A nanobody against a cyanobacterial HPt domain

The target was an HPt domain-containing protein from Neosynechococcus sphagnicola: MQEPSHQNDPPSENPINWEFLHQLSDGDTEFQMELLDVFVTDTQSNLDLIKTAIAAQDCRGVEQSAHRIKGASGSLGITAMQSVAATLEDQARDQQLTDAIELLSRLEWLLQTVEAAGSLAS

The starting binder was a 116-residue nanobody: QVQLVESGGGLVQPGGRLRLSCAASGFTFSIAYMQWYRQSPGTERELVAAINAAGDFTDYGDSVKGRFTISRDNAKTTVYLEMNSLKPEDTATYYCSAWVLFTEYWGRGTQVTVSS

Backbone model:
Amino acid sequence: MQEPSHQNDPPSENPINWEFLHQLSDGDTEFQMELLDVFVTDTQSNLDLIKTAIAAQDCRGVEQSAHRIKGASGSLGITAMQSVAATLEDQARDQQLTDAIELLSRLEWLLQTVEAAGSLAS
Amino acid sequence: QVQLVESGGGLVQPGGRLRLSCAASGFTFSIAYMQWYRQSPGTERELVAAINAAGDFTDYGDSVKGRFTISRDNAKTTVYLEMNSLKPEDTATYYCSAWVLFTEYWGRGTQVTVSS
Repeated sequence: MQEPSHQNDPPSENPINWEFLHQLSDGDTEFQMELLDVFVTDTQSNLDLIKTAIAAQDCRGVEQSAHRIKGASGSLGITAMQSVAATLEDQARDQQLTDAIELLSRLEWLLQTVEAAGSLAS
Repeated sequence: QVQLVESGGGLVQPGGRLRLSCAASGFTFSIAYMQWYRQSPGTERELVAAINAAGDFTDYGDSVKGRFTISRDNAKTTVYLEMNSLKPEDTATYYCSAWVLFTEYWGRGTQVTVSS
């Protein structure tokens, strides 16, 4: 099965859509950074809840926390995380946690990338 | 106050088409992650379609992929669901949902009935 186009993309993929965040913040860089800080904190909290829910085989808990990550990511234009969170949410809704650890790891890596990218832009 | 008002539902024959609209007010529409959900009696609410705030990513439920199209018009603060090749299984109440940063809002829904 062919993976999504990511393996064939240029090596400098940016997880943050800065053009969108600039428009969203009306050019206010300080507000822009506050939104990213809140996103990182909020999303880390939801990832911790997902980790606990996976360990407890709590599919509803995984679904609810993934739903929140999907919503916040979609509102801030962080498409990579939105996509992974949507997959995790859908699988958890179907009571399938087989891939949950892998998807959690992908979300954790993406969040670190978002945090690092936000720090460099400030 | 936040409002999401769905319209465009109704009765249609199998194979027919409908276009749903969700008019939004009370928040900055351009930052909202917009979604359509549906629910039939006795079932859980399921995702139909979603479009992110930037407008560069869409997602669809497996059962509607290829038949339904979500789009948004930020100038009119409206999200649309174009429904083609409708089936009796598409009969449901369709709900508009918005994520505005970290808060989720729901509309009251519009009924779609696909019947001979």

The site was mostly helical. Target Phe20, Leu24, Leu35, Val38 and Phe39 offered nonpolar surface beside a stretch from His67 to Ser75, where Gly71 and Gly74 left the backbone exposed. The binder's CDR1 and CDR3 loops met this region, while CDR2 extended to target Thr79, Gln82 and Ser83. Numbering is sequential along each chain.

All structures and outcomes here were computed, not measured, and real binding may differ. Each variant was built on and compared with the reference, the best design up to that point.

The first variant was I31N+E104Q. Binder Ile31 had touched target Leu24 and hydrogen-bonded through its backbone to Ser75, while binder Glu104 had hydrogen-bonded to target His67. With these mutations, the binder ranked far below the reference in predicted binding. No reliable complex emerged, so the loss of a nonpolar contact and the loss of a charge were only possible causes.

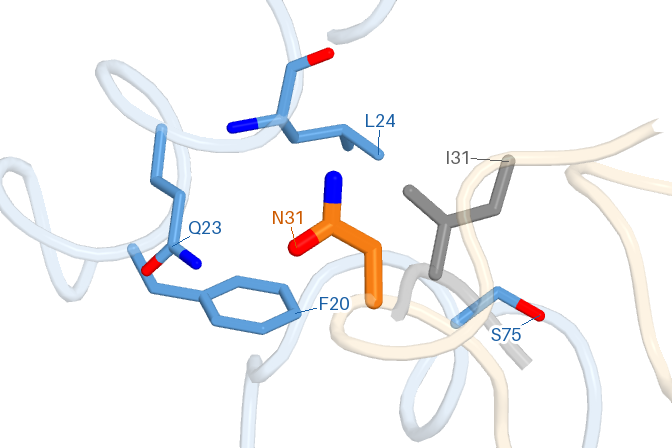
I31N near target Phe20, Leu24 and Ser75, with the old side chain gray, the new one orange and target residues blue. The close-ups each come from a single predicted structure, whose polar contacts are dashed; the text goes by what most predictions agree on, which may be fewer bonds.

F57Y+E104S changed binder Phe57, which lay against target Thr79, Gln82 and Ser83, and again replaced the partner of target His67. This variant was predicted to bind far less tightly than the reference and could not be placed reliably. Two setbacks now involved Glu104, hinting that its contact mattered, though neither isolated it.

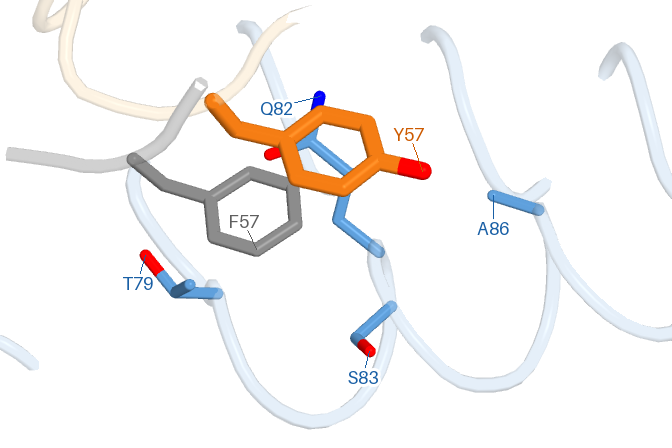
F57Y near target Thr79, Gln82, Ser83 and Ala86.

In A54R+L101I, binder Ala54 had grazed target Phe20, and binder Leu101 had met target Leu35, with a backbone hydrogen bond to Ser75. Following these mutations, modelled binding was weaker, and the binder's position was uncertain. Either the long, charged arginine or isoleucine's branch near the backbone might have fitted poorly.

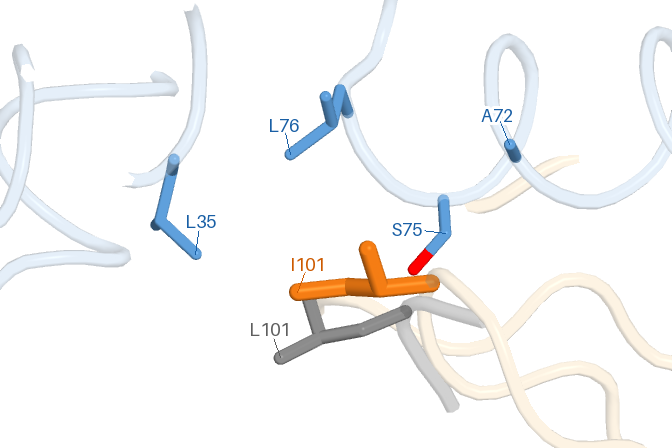
L101I near target Leu35, Ala72, Ser75 and Leu76.

S30D+L101S altered binder Ser30, at the fringe of target Phe20, and the leucine facing target Leu35. When the pair was introduced, predicted binding declined, again without a dependable structure. Serine would cover little of the nonpolar patch, although the added charge could also have contributed.

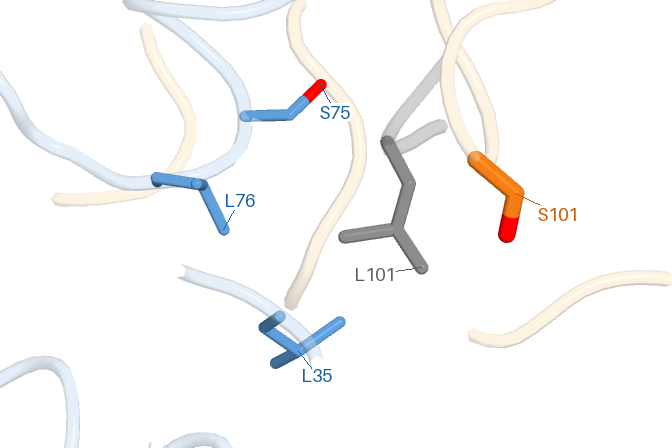
L101S near target Leu35, Ser75 and Leu76.

A54S+L101I revisited the binder residues beside target Phe20 and Leu35. The variant likely ranked below the reference as a binder, and its placement was unresolved. Because L101I had fared poorly with both a large and a small residue at 54, suspicion fell on the isoleucine.

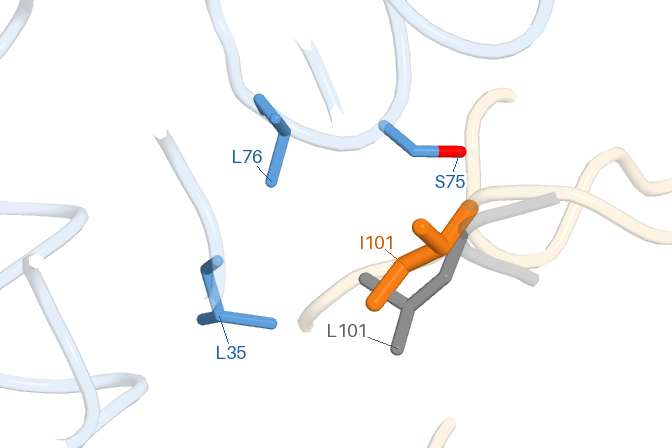
L101I near target Leu35, Ser75 and Leu76.

I31L+F57W changed the binder's contacts with target Leu24 and with Thr79, Gln82 and Ser83. This variant was expected to bind more tightly and became the reference. Leu31 kept the isoleucine's contacts, while Trp57 additionally reached target Ala86. The broader ring plausibly covered more of that helix, though the credit could not be divided.

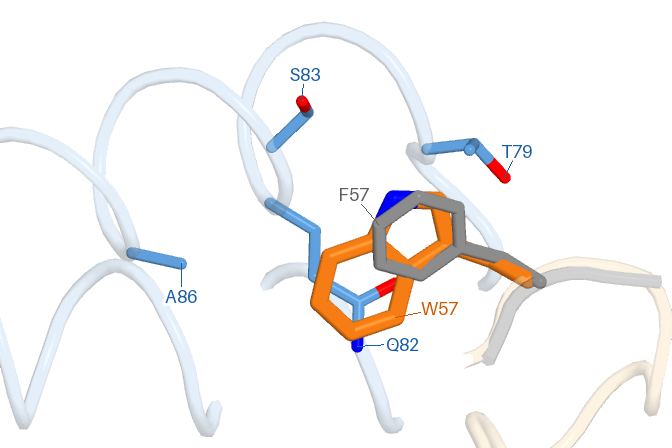
F57W near target Thr79, Gln82, Ser83 and Ala86.

L31I+Y33L restored isoleucine opposite target Leu24 and replaced binder Tyr33, which spanned target Lys70, Gly71 and Gly74. Computed binding was weaker afterward. Leu33 reached only Lys70, and binder Asn52 and Ala53 lost their contact and backbone hydrogen bond, respectively, with Gly74. Binder residue 31 lost its bond to target Ser75, while Trp99 gained one. The loops appeared to have shifted on the glycine-rich surface.

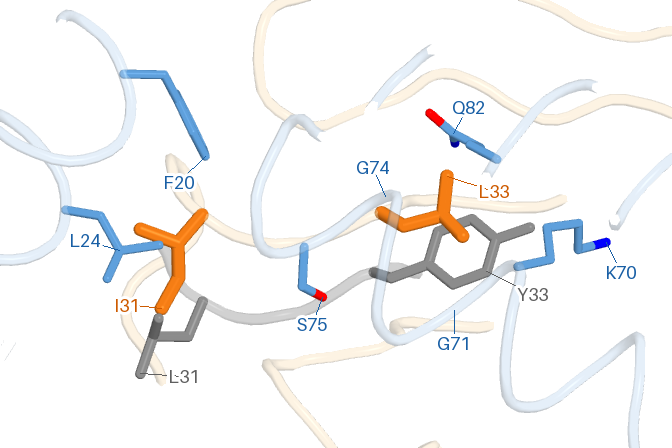
Y33L and L31I near target Leu24, Lys70, Gly71, Gly74 and Ser75.

Y33M+A54P changed the same tyrosine and the binder alanine resting on target Phe20. With these mutations in the reference, predicted binding improved greatly, and both were kept. Met33 touched target Lys70 and Gly74, and Pro54 added Gly77 to the Phe20 contact. Unbranched methionine may have followed the shallow surface better than leucine, and proline may have stiffened CDR2.

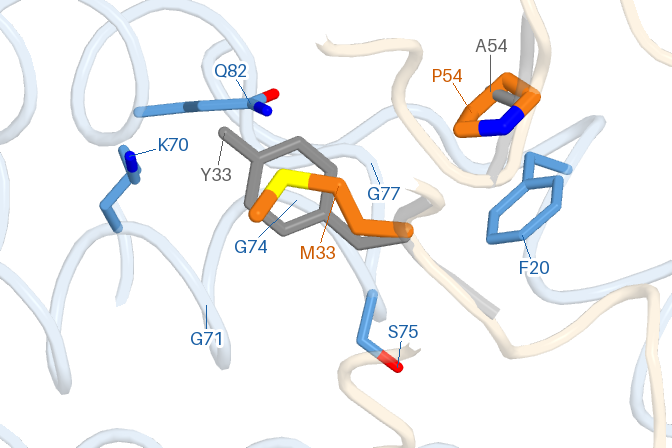
Y33M and A54P near target Phe20, Lys70, Gly74 and Gly77.

F102I+E104R replaced binder Phe102, set among target Val38, Phe39, Asp42 and Ala72, and reversed the charge facing target His67. The variant ranked alongside the reference in predicted binding and was not adopted. Ile102 retained only Val38 and Asp42, and binder Leu101 moved from target Leu35 to Val38. Arg104 still hydrogen-bonded to His67, suggesting that a negative charge was not essential there.

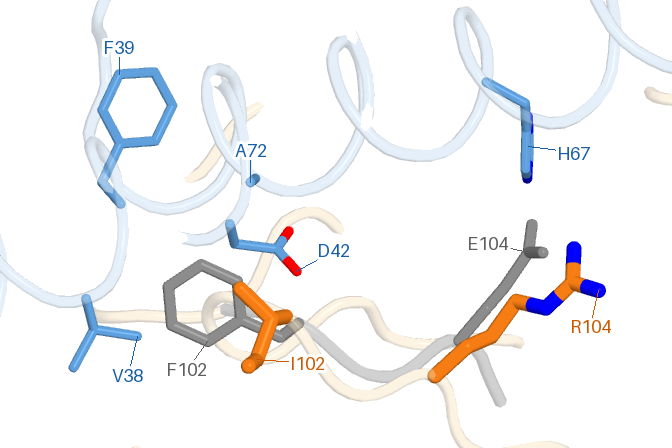
F102I and E104R near target Val38, Phe39, Asp42, His67 and Ala72.

In W99L+L101W, binder Trp99 had covered target His67, Arg68 and Gly71, and binder Leu101 had touched target Leu35 and Leu76. This variant was predicted to bind about as tightly as the reference, which stayed unchanged. Leu99 gave up Arg68, while Trp101 spread over target Val38, Phe39 and Ala72 and hydrogen-bonded to Asp42. Binder Phe102 traded Val38 and Phe39 for Arg68, and Met33 lost target Gly74, so gains and losses perhaps cancelled.

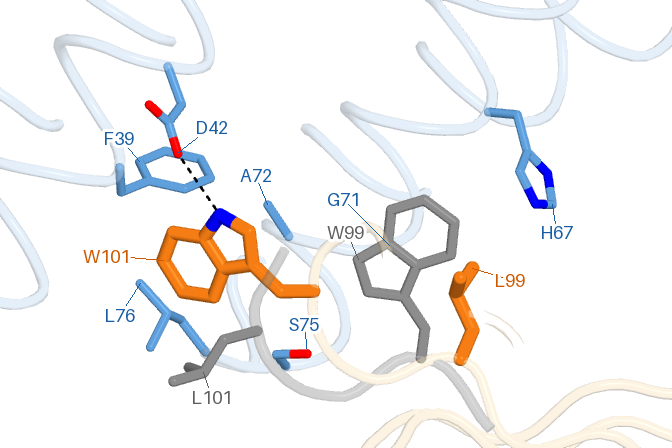
L101W and W99L near target Phe39, Asp42, His67, Gly71 and Ala72.

T28I+W99S changed binder Thr28, which had no consistent target contact, and the tryptophan over target His67, Arg68 and Gly71. Following these mutations, modelled binding was stronger, and the variant became the reference. Ile28 merely brushed target Leu24 and Phe31, and Ser99 touched only Gly71. However, binder Leu31 now reached target Leu35, Leu101 moved from Leu35 to Val38, and Phe102 exchanged Val38 for Thr43. Removing bulk may have let the loops settle differently.

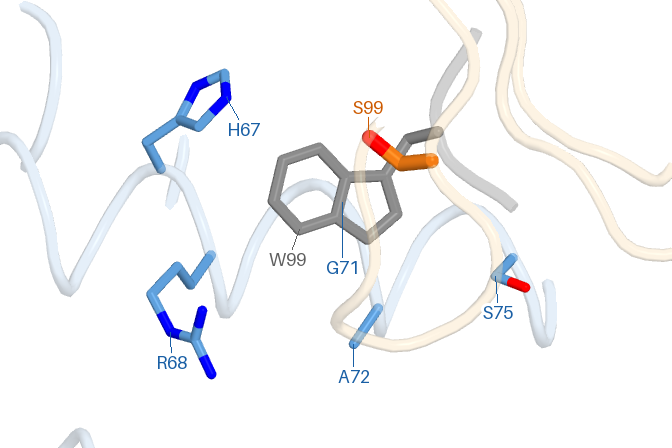
W99S near target His67, Arg68 and Gly71.

P54S+S99Y replaced the binder proline against target Phe20 and Gly77 and the serine over Gly71. When both were introduced, predicted binding declined sharply. Ser54 lost Gly77, Tyr99 gained no new partner, and the recent shifts of binder Leu31, Leu101 and Phe102 were reversed. Renewed bulk at 99 and a looser CDR2 could both have contributed.

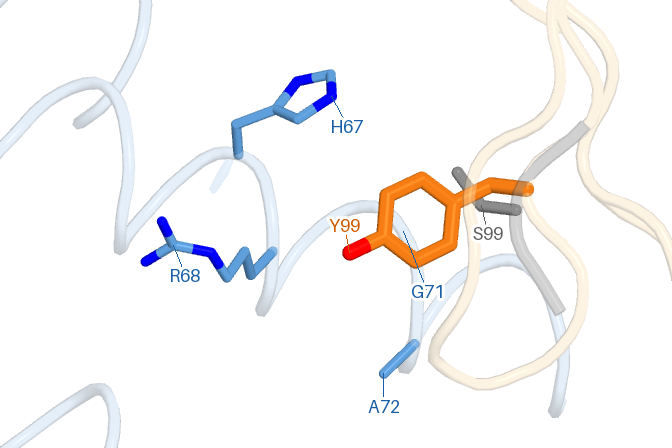
S99Y near target His67, Arg68, Gly71 and Ala72.

L31T+F102Y changed binder Leu31, against target Leu24 and Leu35, and binder Phe102, among target Phe39, Asp42, Thr43, Arg68 and Ala72. The variant likely ranked below the reference as a binder. Thr31 lost Leu35 and the backbone bond to target Ser75. Tyr102 hydrogen-bonded to Thr43 and reached target Ile69 but left Phe39. The new polar bond apparently did not repay these losses.

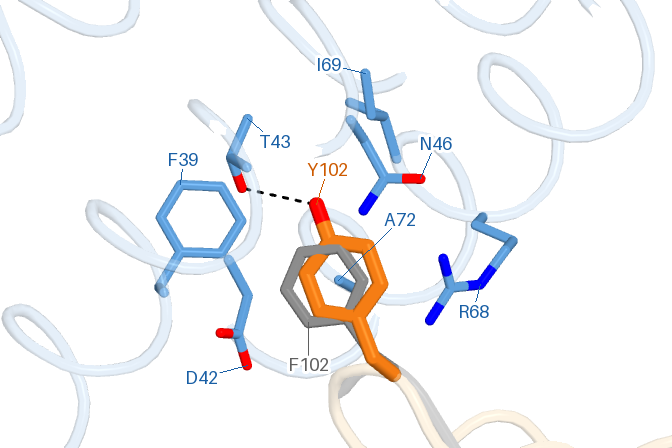
F102Y near target Phe39, Asp42, Thr43, Arg68, Ile69 and Ala72.

D56Q+L101M altered binder Asp56, in glancing contact with target Asn17 and Thr79, and binder Leu101, against target Val38 and Leu76. Expected binding was about as tight as before, and the reference was retained. Gln56 stayed peripheral. Met101 kept the backbone bonds to target Ala72 and Ser75 and added Leu35 and Phe39. The contacts did not explain why this wider reach brought no gain.

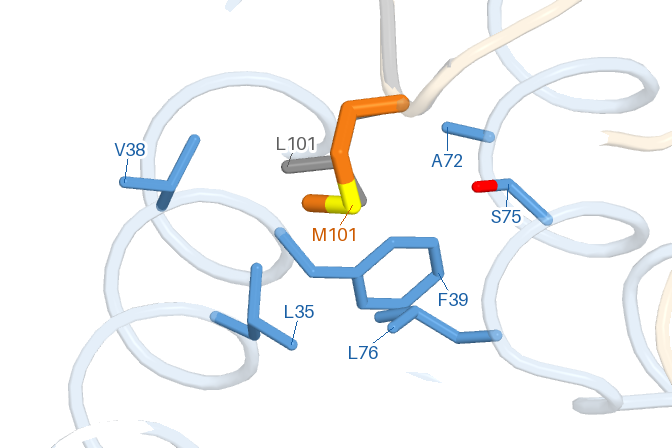
L101M near target Leu35, Val38, Phe39, Ala72, Ser75 and Leu76.

M33Y+S99F replaced the binder methionine on target Lys70 and Gly74 and the serine on Gly71. Following these mutations, computed binding was weaker. Tyr33 regained Gly71 and Phe99 reached target His67, yet binder Leu31, Leu101 and Phe102 reverted just as they had with Tyr99. This supported the inference that a ring at 99 held the loops in a less favorable arrangement.

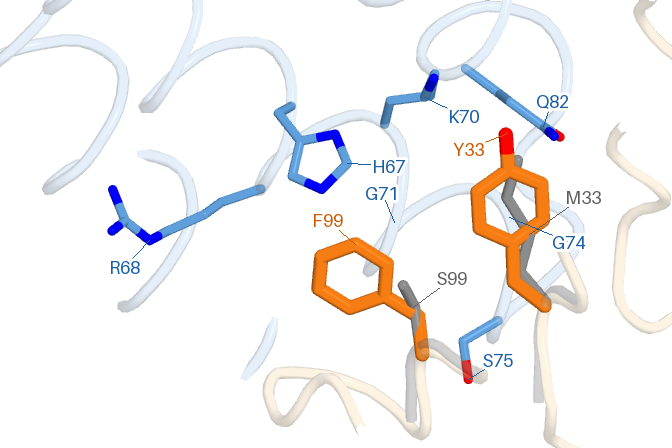
M33Y and S99F near target His67, Lys70, Gly71 and Gly74.

L31H+A53I changed the binder leucine on target Leu24 and Leu35, along with binder Ala53, which touched target Phe20 and Ser75 and shared a backbone hydrogen bond with Gly74. With these mutations, predicted binding declined steeply, and no trustworthy complex was obtained. Histidine may have suited the leucine patch poorly, or isoleucine may have crowded the close backbone approach.

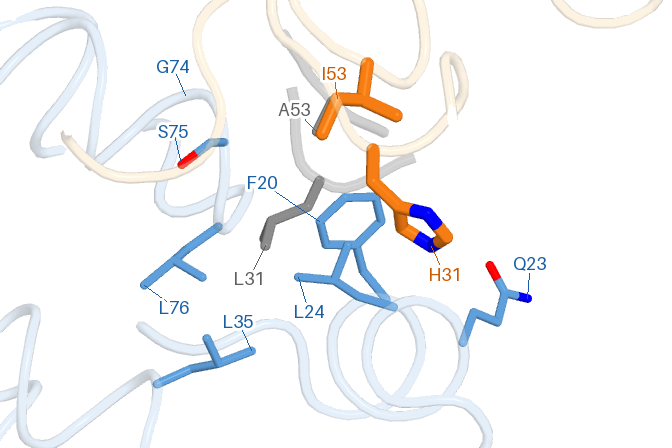
L31H and A53I near target Phe20, Leu24, Leu35, Gly74 and Ser75.

The best design carried T28I+I31L+Y33M+A54P+F57W+W99S and ranked far above the start in predicted binding, with a confidently modelled interface: QVQLVESGGGLVQPGGRLRLSCAASGFIFSLAMMQWYRQSPGTERELVAAINAPGDWTDYGDSVKGRFTISRDNAKTTVYLEMNSLKPEDTATYYCSASVLFTEYWGRGTQVTVSS

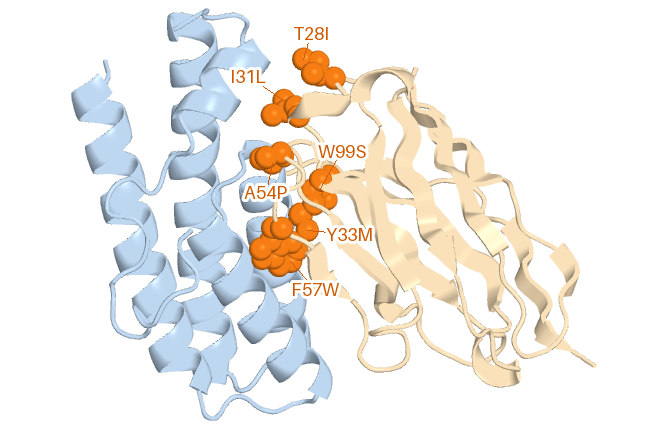
The final complex, with the target pale blue, the binder pale orange and side chains that differ from the start as orange spheres.

The predictions favored nonpolar side chains against the target's nonpolar patch: leucine at binder position 31 for Leu24 and Leu35, leucine at 101 for Val38 and Leu76, and phenylalanine at 102 for Phe39 and Ala72. Variants with methionine or tryptophan at 101, or isoleucine at 102, held level. In CDR2 they favored Pro54 against target Phe20 and Gly77, and Trp57 along the helix bearing Gln82 and Ser83.

Over the target's glycines, they favored a close approach, with flexible Met33, small Ala53 and Ser99, and backbone hydrogen bonds to target Ala72, Gly74 and Ser75. A long hydrogen-bonding residue at 104 suited target His67. The final model also paired binder Asn52 with target Gln82 and binder Glu44 with target Arg60, and left binder Asp59 near the like-charged target Asp90, none of which was probed.

The predictions argued against polar residues at 31, isoleucine or serine at 101, and a return to aromatic bulk at 99. Since the mutations always came in pairs, each of these preferences remained an inference.